The surface this nanobody covers on a bacterial DUF4058 domain-containing protein combines strands, loops and part of a helix, with nonpolar side chains lying among charged ones. All structures and binding outcomes here come from calculation, and none has been measured.

Target sequence: MPTIFPGMDPYLEHPSLWPGFHNWFIISMAEAMQQRLRPRYLAAVEARVYIEGGDRDVIPDVLIRRPGPRPDGPGPGGRQAVAVAEEDGPVIVRAAPGVEVNESYLTILDRSSGLRVVTVIELLSPSNKCRGPGRSLYRQKQRDVLGSDAHLVELDLLRTGRHTVAVPGGLAESRGPYHYLICVTRARRPRDEFELYPRSLRRPLPTLSIPLADPDPDLRLDLNPVLSRTYDAGSYRDRIDYARPCRPALSDEDQAWADGLIRRPEPPADV

Starting nanobody: EVQLVESGGGVVQPGGSLRLSCVASRIISGNSIMAWYRQTPGNQRDWLATILASGEILYADSVKGRFTVSRDNAKNTVYLQMNSLRPEDTALYYCRDQIRSYWGQGTLVTVSS

This is the structural model for those sequences.
């Protein structure tokens, strides 16, 4: 199934779709590179694992209630346990269990050096772009890679959330606005240069120059076939509800533009 | 700065076993890629095995079937289990962090009758 958009599909950023898309995209990148990396290099799919939502103040719904006028009818007033929980009995609290999160990323390993890491390739998740353990772990990994001899390639295909890739945000924005950003930070010293691929929603994804180890030239990777492969493999044409407004929201202008593309029907079968 | 410390080396007879440990001075999460190397006098360090962040392990052909790598993240430790040891396994054994490029100081293994 061909993609509807000329580049990134903004509907894929939906929280219910992004985790699956993220994994498919990482695998599709590895597939696209693997044969071209032989014999010296190996692309490996790795994962960052952590617990989300485990650190919270628990407010017990049963025991934290104020006496007050009851709503008419049989509503949740049947659970006036808060009002009665001012009794002598214990305060009961319930912790929400944390959810295990697996965030995939890609490493290029040098077989001639015992699988030393040459390049780390990250596709950002929403958790990397907001406060929490996902961001803390991403930033620690980013610092570790930037302090090492490995190259860092960061794909930010999310329109919302905090600026997260290695380039300072003000510098990234100095060339005008963008929806998506790819940042390549080479293992040169000093690490004060950034190769940026800013992209409008309305433009194709770039062909990346992915650095390898000396003396090998960069691997050139066209991201548009990777995106198309991911879209087809995940059956996203059938899973996305294009009849609804985009989430995260587009501007009114961008939504009107997207609607024009979405409404382009397949040829009718009636002729 | 992270320091890596190897231990568990010693003298063993051919056919014997040893288990080496590599402990980091601060927490190395399961996100680390760690490797084992060995070195004989006058030679370069030879790669033996690498454990990926995923837990996948790749071995050099020379040690497949005899050496096993494992990790205990709670103890911040990577292990090398060496079985069916041979005199040619006599070397100084090192661990390395494959992302951060830290080396340990090494632990000596001697296989002799």
């Amino acid at each position: 199934m061909p993609t509807i958009f000329p580049g990134m599909d903004p509907y894929l950023e939906h929280p219910s779709l992004w985790p699956g898309f993220h994994n498919w995209f990482i695998i599709s990148m590895a597939e696209a590179m693997q044969q071209r990396l032989r014999p010296r290099y190996l692309a490996a799919v790795e994962a960052r694992v952590y617990i989300e939502g485990g650190d919270r103040d628990v407010i017990p719904d049963v025991l934290i209630r104020r006496p007050g006028p009851r709503p008419d009818g049989p509503g949740p007033g049947g659970r006036q346990a808060v009002a009665v929980a001012e009794e002598d009995g214990p305060v009961i609290v319930r912790a929400a269990p944390g959810v295990e999160v697996n965030e995939s990323y890609l490493t290029i390993l040098d077989r001639s050096s015992g699988l030393r890491v040459v390049t780390v390739i990250e596709l950002l998740s929403p958790s990397n772009k907001c406060r929490g353990p996902g961001r803390s772990l991403y930033r620690q990994k980013q610092r570790d890679v930037l302090g090492s001899d490995a190259h860092l390639v960061e794909l930010d295909l999310l329109r919302t959330g905090r600026h997260t890739v290695a380039v300072p945000g003000g510098l990234a924005e100095s060339r005008g606005p963008y929806h998506y950003l790819i940042c390549v930070t080479r293992a040169r010293r000093p690490r004060d240069e950034f190769e940026l691929y800013p992209r409008s929603l309305r433009r194709p994804l770039p062909t990346l120059s992915i650095p390898l180890a000396d003396p090998d030239p960069d691997l050139r990777l066209d991201l548009n076939p990777v995106l198309s492969r991911t879209y087809d493999a995940g059956s996203y044409r059938d899973r996305i509800d294009y009849a609804r407004p985009c989430r995260p929201a587009l501007s009114d202008e961008d939504q009107a533009w997207a609607d024009g593309l979405i409404r382009r029907p397949e040829p009718p079968a009636d002729v | 700065e992270v320091q890596l410390v190897e231990s568990g080396g010693g003298v063993v007879q051919p056919g014997g076993s040893l288990r080496l440990s590599c402990v980091a001075s601060r927490i190395i999460s399961g996100n680390s890629i760690m490797a084992w190397y060995r070195q004989t006098p006058g030679n370069q360090r030879d790669w033996l095995a690498t454990i990926l962040a995923s837990g996948e392990i790749l071995y050099a052909d020379s040690v497949k079937g005899r050496f096993t790598v494992s990790r205990d993240n709670a103890k911040n430790t990577v292990y090398l289990q060496m079985n069916s040891l041979r005199p040619e396994d006599t070397a100084l054994y090192y661990c390395r962090d494959q992302i951060r490029s830290y080396w340990g100081q090494g632990t000596l293994v001697t296989v002799s009758s």

Residues are numbered sequentially along each chain, not by an antibody scheme. Each mutant is made from the current lead, the best design so far, and compared with it.

## Mutant 1: A53V

Problem: What does a larger nonpolar side chain do at this CDR2 position?

Solution: A53V is predicted to improve binding and becomes the current lead. Like alanine, valine rests against target Glu46 and hydrogen-bonds to it through the binder's backbone. The contacts are unchanged, so a snugger fit is only a guess.

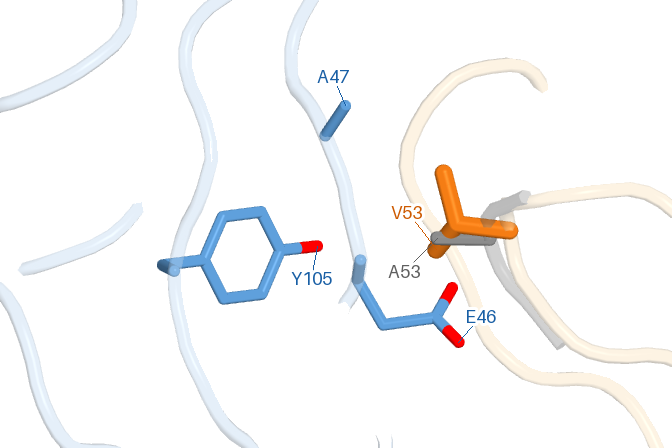
A53V beside target Glu46, Ala47 and Tyr105, with the old side chain gray, the new one orange and target residues blue. Dashes in these pictures mark polar contacts in a single prediction; the text follows the consensus of the predictions, so the two can differ.

## Mutant 2: I33T

Problem: How does a smaller, polar residue fare in CDR1?

Solution: I33T is favored by the calculation and is carried forward. Isoleucine only grazes target Thr107, Leu109, Leu115 and Val117, and threonine similarly brushes Glu46, Leu115 and Val117. The benefit may be indirect: binder Ile99 now meets target Val145, and binder Ser101 hydrogen-bonds to target Asp149.

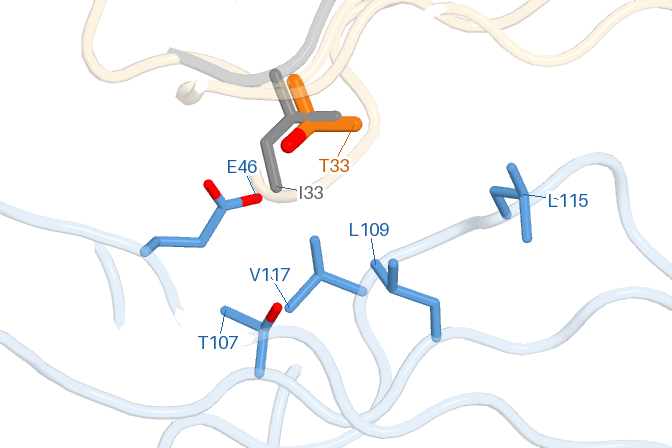
I33T with target Glu46, Thr107, Leu109, Leu115 and Val117.

## Mutant 3: R100K

Problem: Does it matter which positive residue sits here in CDR3?

Solution: R100K leaves predicted affinity about the same, so the lead keeps arginine. Both residues lie against target Asp144 and form a salt bridge with it, suggesting either can supply the charge. Hydrogen bonds from binder Ile99 and Ser101 to target Ser148 and Asp149 disappear without evident cost.

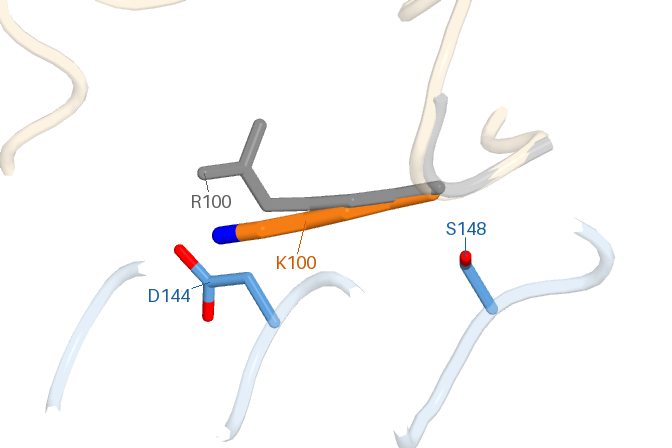
R100K with target Asp144 and Ser148.

## Mutant 4: L58V

Problem: What follows from shortening this CDR2 leucine?

Solution: The calculation is essentially indifferent to L58V, and the lead stands. Valine touches target Leu115 as leucine does, so the shorter side chain seems sufficient for this nonpolar contact.

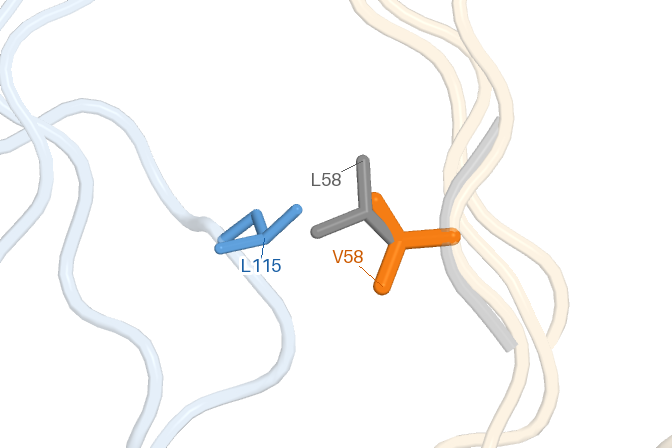
L58V with target Leu115.

## Mutant 5: L52R

Problem: What happens when a long, charged side chain enters CDR2 here?

Solution: L52R is predicted to impair binding severely and is dropped. Leucine sits against target Leu109, whereas the arginine mutant has no reliably modelled placement on the target. A bulky charge plausibly suits this nonpolar spot poorly, but no specific clash can be identified.

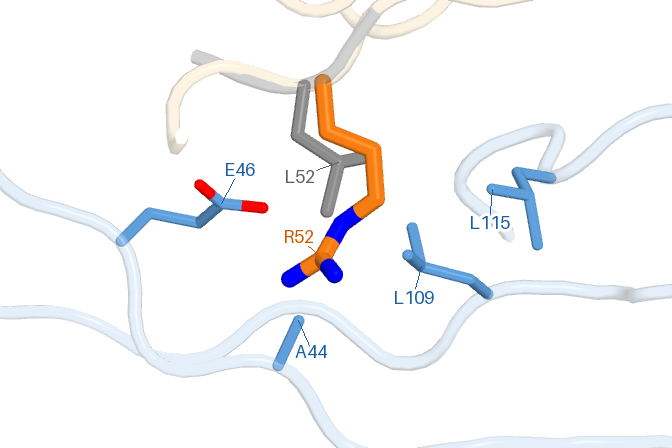
L52R with target Ala44, Glu46, Leu109 and Leu115.

## Mutant 6: R96F

Problem: What is the effect of exchanging this CDR3 arginine for an aromatic ring?

Solution: With R96F, predicted affinity decreases sharply, and arginine stays. Arg96 lies against target Arg116 despite their like charges, while phenylalanine finds no stable contact. Binder Tyr37 loses its hydrogen bond to the backbone of target Ser113. Binder Gln98 trades its bonds to the target's Gly114 and Val117 backbone for different ones to Leu115 and Val117. Arginine may therefore support the surrounding network, outweighing any repulsion.

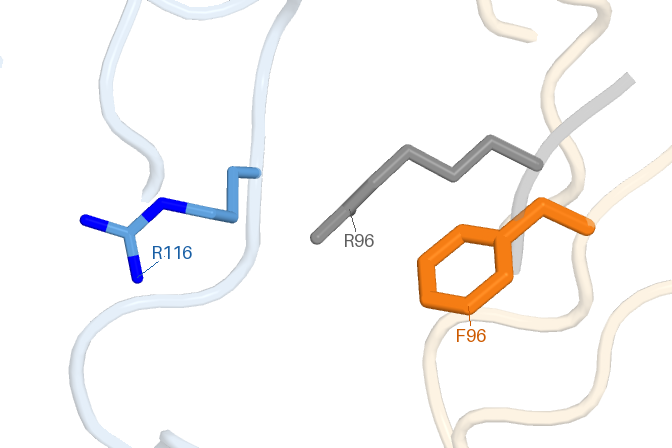
R96F with target Arg116.

## Mutant 7: Q98Y

Problem: How does tyrosine compare with glutamine in CDR3?

Solution: Q98Y is expected to hurt binding and is not kept. Tyrosine preserves the hydrogen bond to the backbone of target Gly114 and spreads over Gly114 through Val117. However, glutamine's backbone-to-backbone bond with Val117 is lost. Binder Arg96 also leaves target Arg116, and binder Ile99 loses its bond to target Ser148. The ring seems to gain packing by displacing the CDR3 loop.

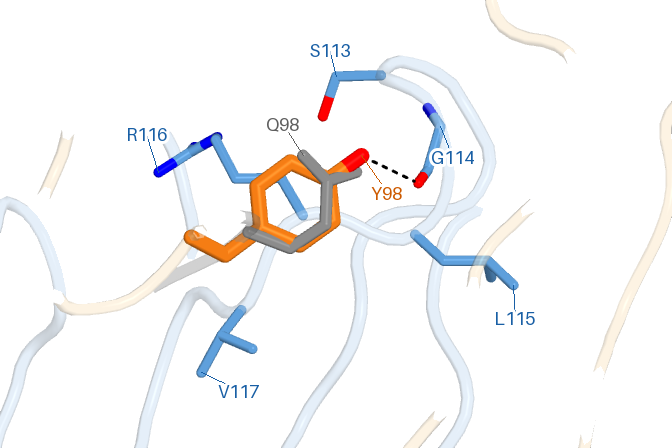
Q98Y with target Ser113, Gly114, Leu115, Arg116 and Val117.

## Mutant 8: T50V

Problem: What does replacing a hydroxyl with a methyl do in CDR2?

Solution: T50V is strongly disfavored by the calculation, so threonine remains. Both residues contact target Leu115, but only threonine can hydrogen-bond through its side chain to the backbone of target Gly114. Their shapes are nearly identical, which points to that bond as the cause. New contacts from binder Trp47 and Gln98 to Leu115 do not compensate.

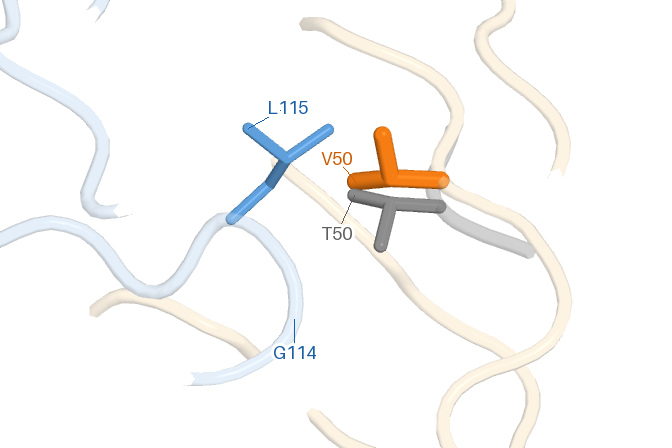
T50V with target Gly114 and Leu115.

## Mutant 9: L52H

Problem: How does histidine fare in place of this CDR2 leucine?

Solution: L52H is expected to hurt binding badly and is set aside. As with arginine, the complex cannot be modelled with confidence. A flat, polar ring is probably a poor substitute for leucine against target Leu109.

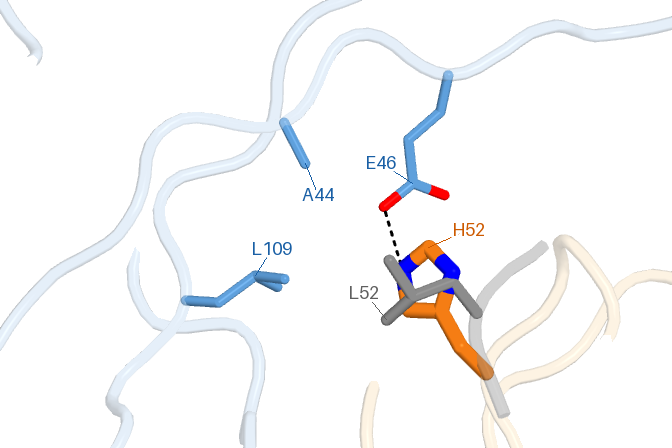
L52H with target Ala44, Glu46 and Leu109.

## Mutant 10: L52V

Problem: What about a smaller nonpolar residue at the same position?

Solution: Predicted affinity decreases steeply with L52V, and the lead retains leucine. Valine merely skims target Glu46, Leu109 and Leu115, losing the packing against Leu109. Taken with arginine and histidine, this suggests the site needs leucine's reach and shape as well as its nonpolar character.

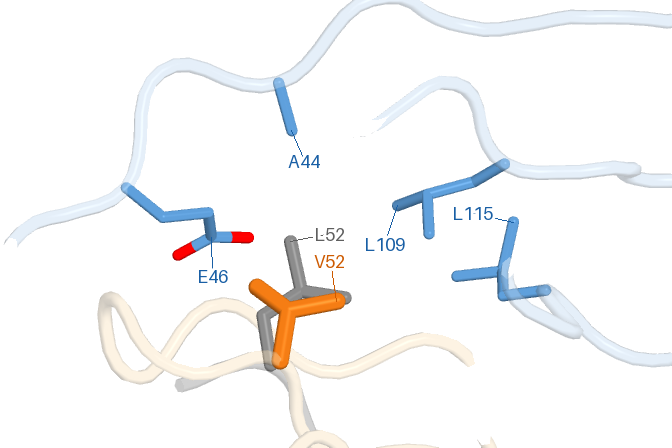
L52V with target Ala44, Glu46, Leu109 and Leu115.

## Mutant 11: S54N

Problem: What does an amide do in place of this CDR2 serine?

Solution: S54N makes little difference to predicted binding and is not adopted. Asparagine keeps the binder's backbone hydrogen bond to target Glu46, packs against that residue and adds a bond to the backbone of target Val45. Binder Ile99 loses its bond to target Ser148, which may offset these gains.

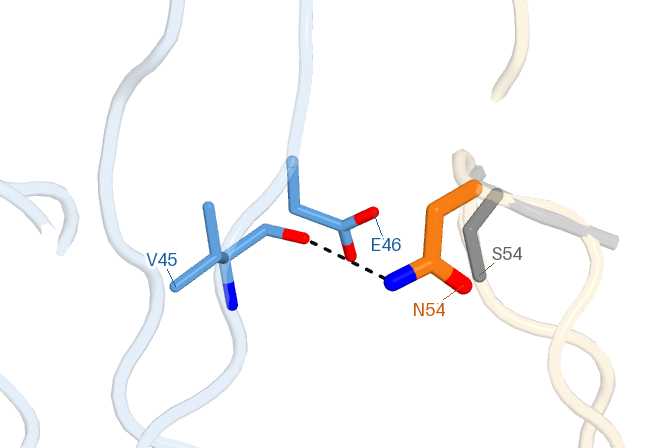
S54N with target Val45 and Glu46.

## Mutant 12: I99L

Problem: What comes of moving the branch in this CDR3 side chain?

Solution: With I99L, predicted affinity increases, and this mutant becomes the current lead. Isoleucine contacts target Val117, Val145 and Ala150. Leucine keeps both valines and meets Lys141 and Ser148 instead of Ala150. The backbone hydrogen bond to Ser148 goes, as does binder Ser101's bond to target Asp149. A better fit between the target's strand and helix probably outweighs those losses.

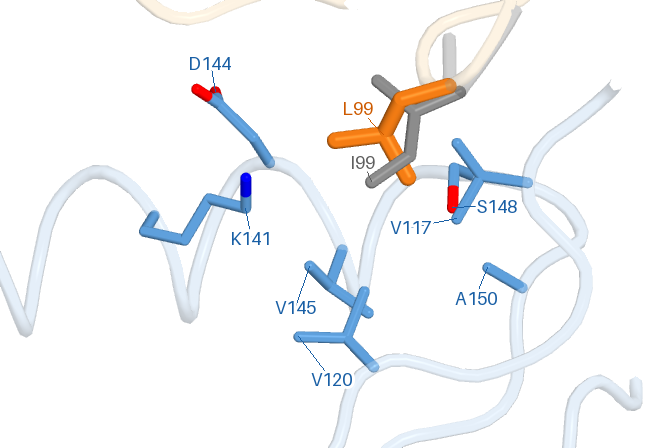
I99L with target Val117, Val120, Lys141, Asp144, Val145, Ser148 and Ala150.

## Mutant 13: L58R

Problem: What does a positive charge do at this CDR2 position?

Solution: L58R is about neutral in the calculation, so leucine stays. Arginine maintains the contact with target Leu115, presumably through its hydrocarbon stem, while bringing its charge near target Arg111. With valine also tolerated, this position appears permissive.

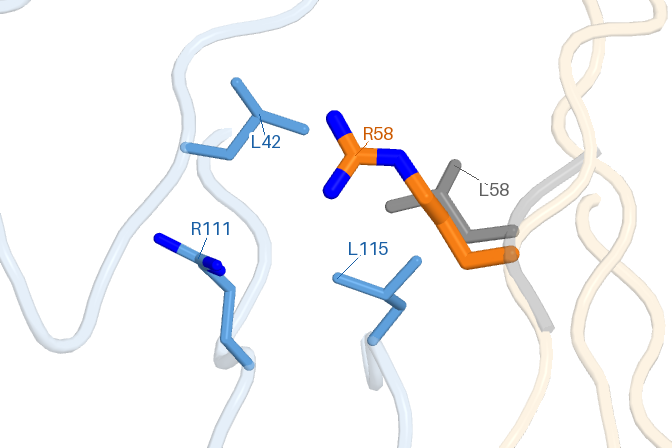
L58R with target Leu42, Arg111 and Leu115.

## Mutant 14: T50I

Problem: How does a larger nonpolar residue compare with this CDR2 threonine?

Solution: T50I is predicted to impair binding greatly and is discarded. Like valine, isoleucine touches target Leu115 but lacks the hydrogen bond to Gly114. Binder Leu52 also loses its packing against target Leu109. Both replacements remove the hydroxyl, strengthening the inference that it matters.

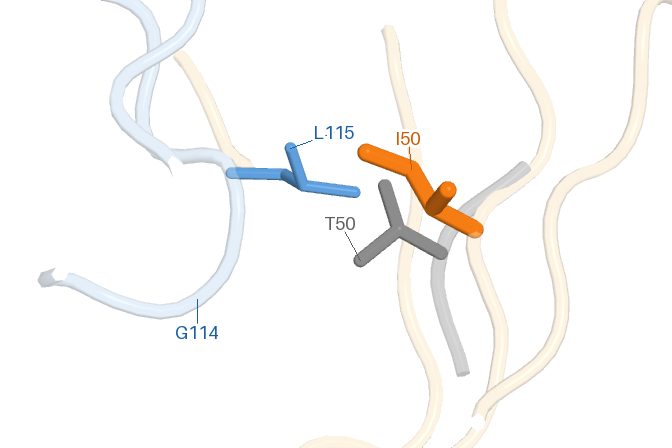
T50I with target Gly114 and Leu115.

## What the target wants

The best design overall is I33T+A53V+I99L. Its predicted binding is far better than the starting nanobody's, and its interface is modelled with confidence.

Final sequence: EVQLVESGGGVVQPGGSLRLSCVASRIISGNSTMAWYRQTPGNQRDWLATILVSGEILYADSVKGRFTVSRDNAKNTVYLQMNSLRPEDTALYYCRDQLRSYWGQGTLVTVSS

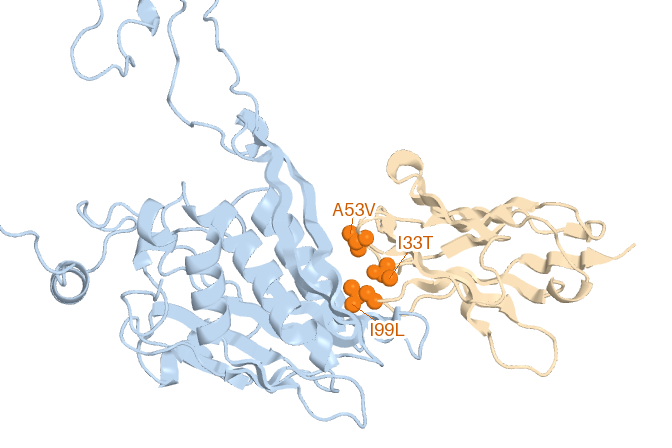
The final complex, with the target pale blue, the binder pale orange and the side chains that differ from the start as orange spheres.

The predictions favor a binder that hydrogen-bonds to the target's backbone around Ser113 to Val117. Binder Tyr37 reaches Ser113, Thr50 and Gln98 reach Gly114, and Gln98 also pairs backbones with Val117. Arg96 beside target Arg116 seems to support this arrangement.

Nonpolar contacts appear to depend on shape. The calculation prefers binder Leu52 against target Leu109, Val53 against Glu46, and Leu99 against Val117 and Val145, with threonine at the lightly touching position 33. Arginine or lysine at binder position 100 can pair with target Asp144, while positions 54 and 58 tolerate the changes tried.

The predictions argue against removing the hydroxyl at binder position 50, putting charged, polar or shorter residues at 52, and placing aromatic rings at 96 or 98.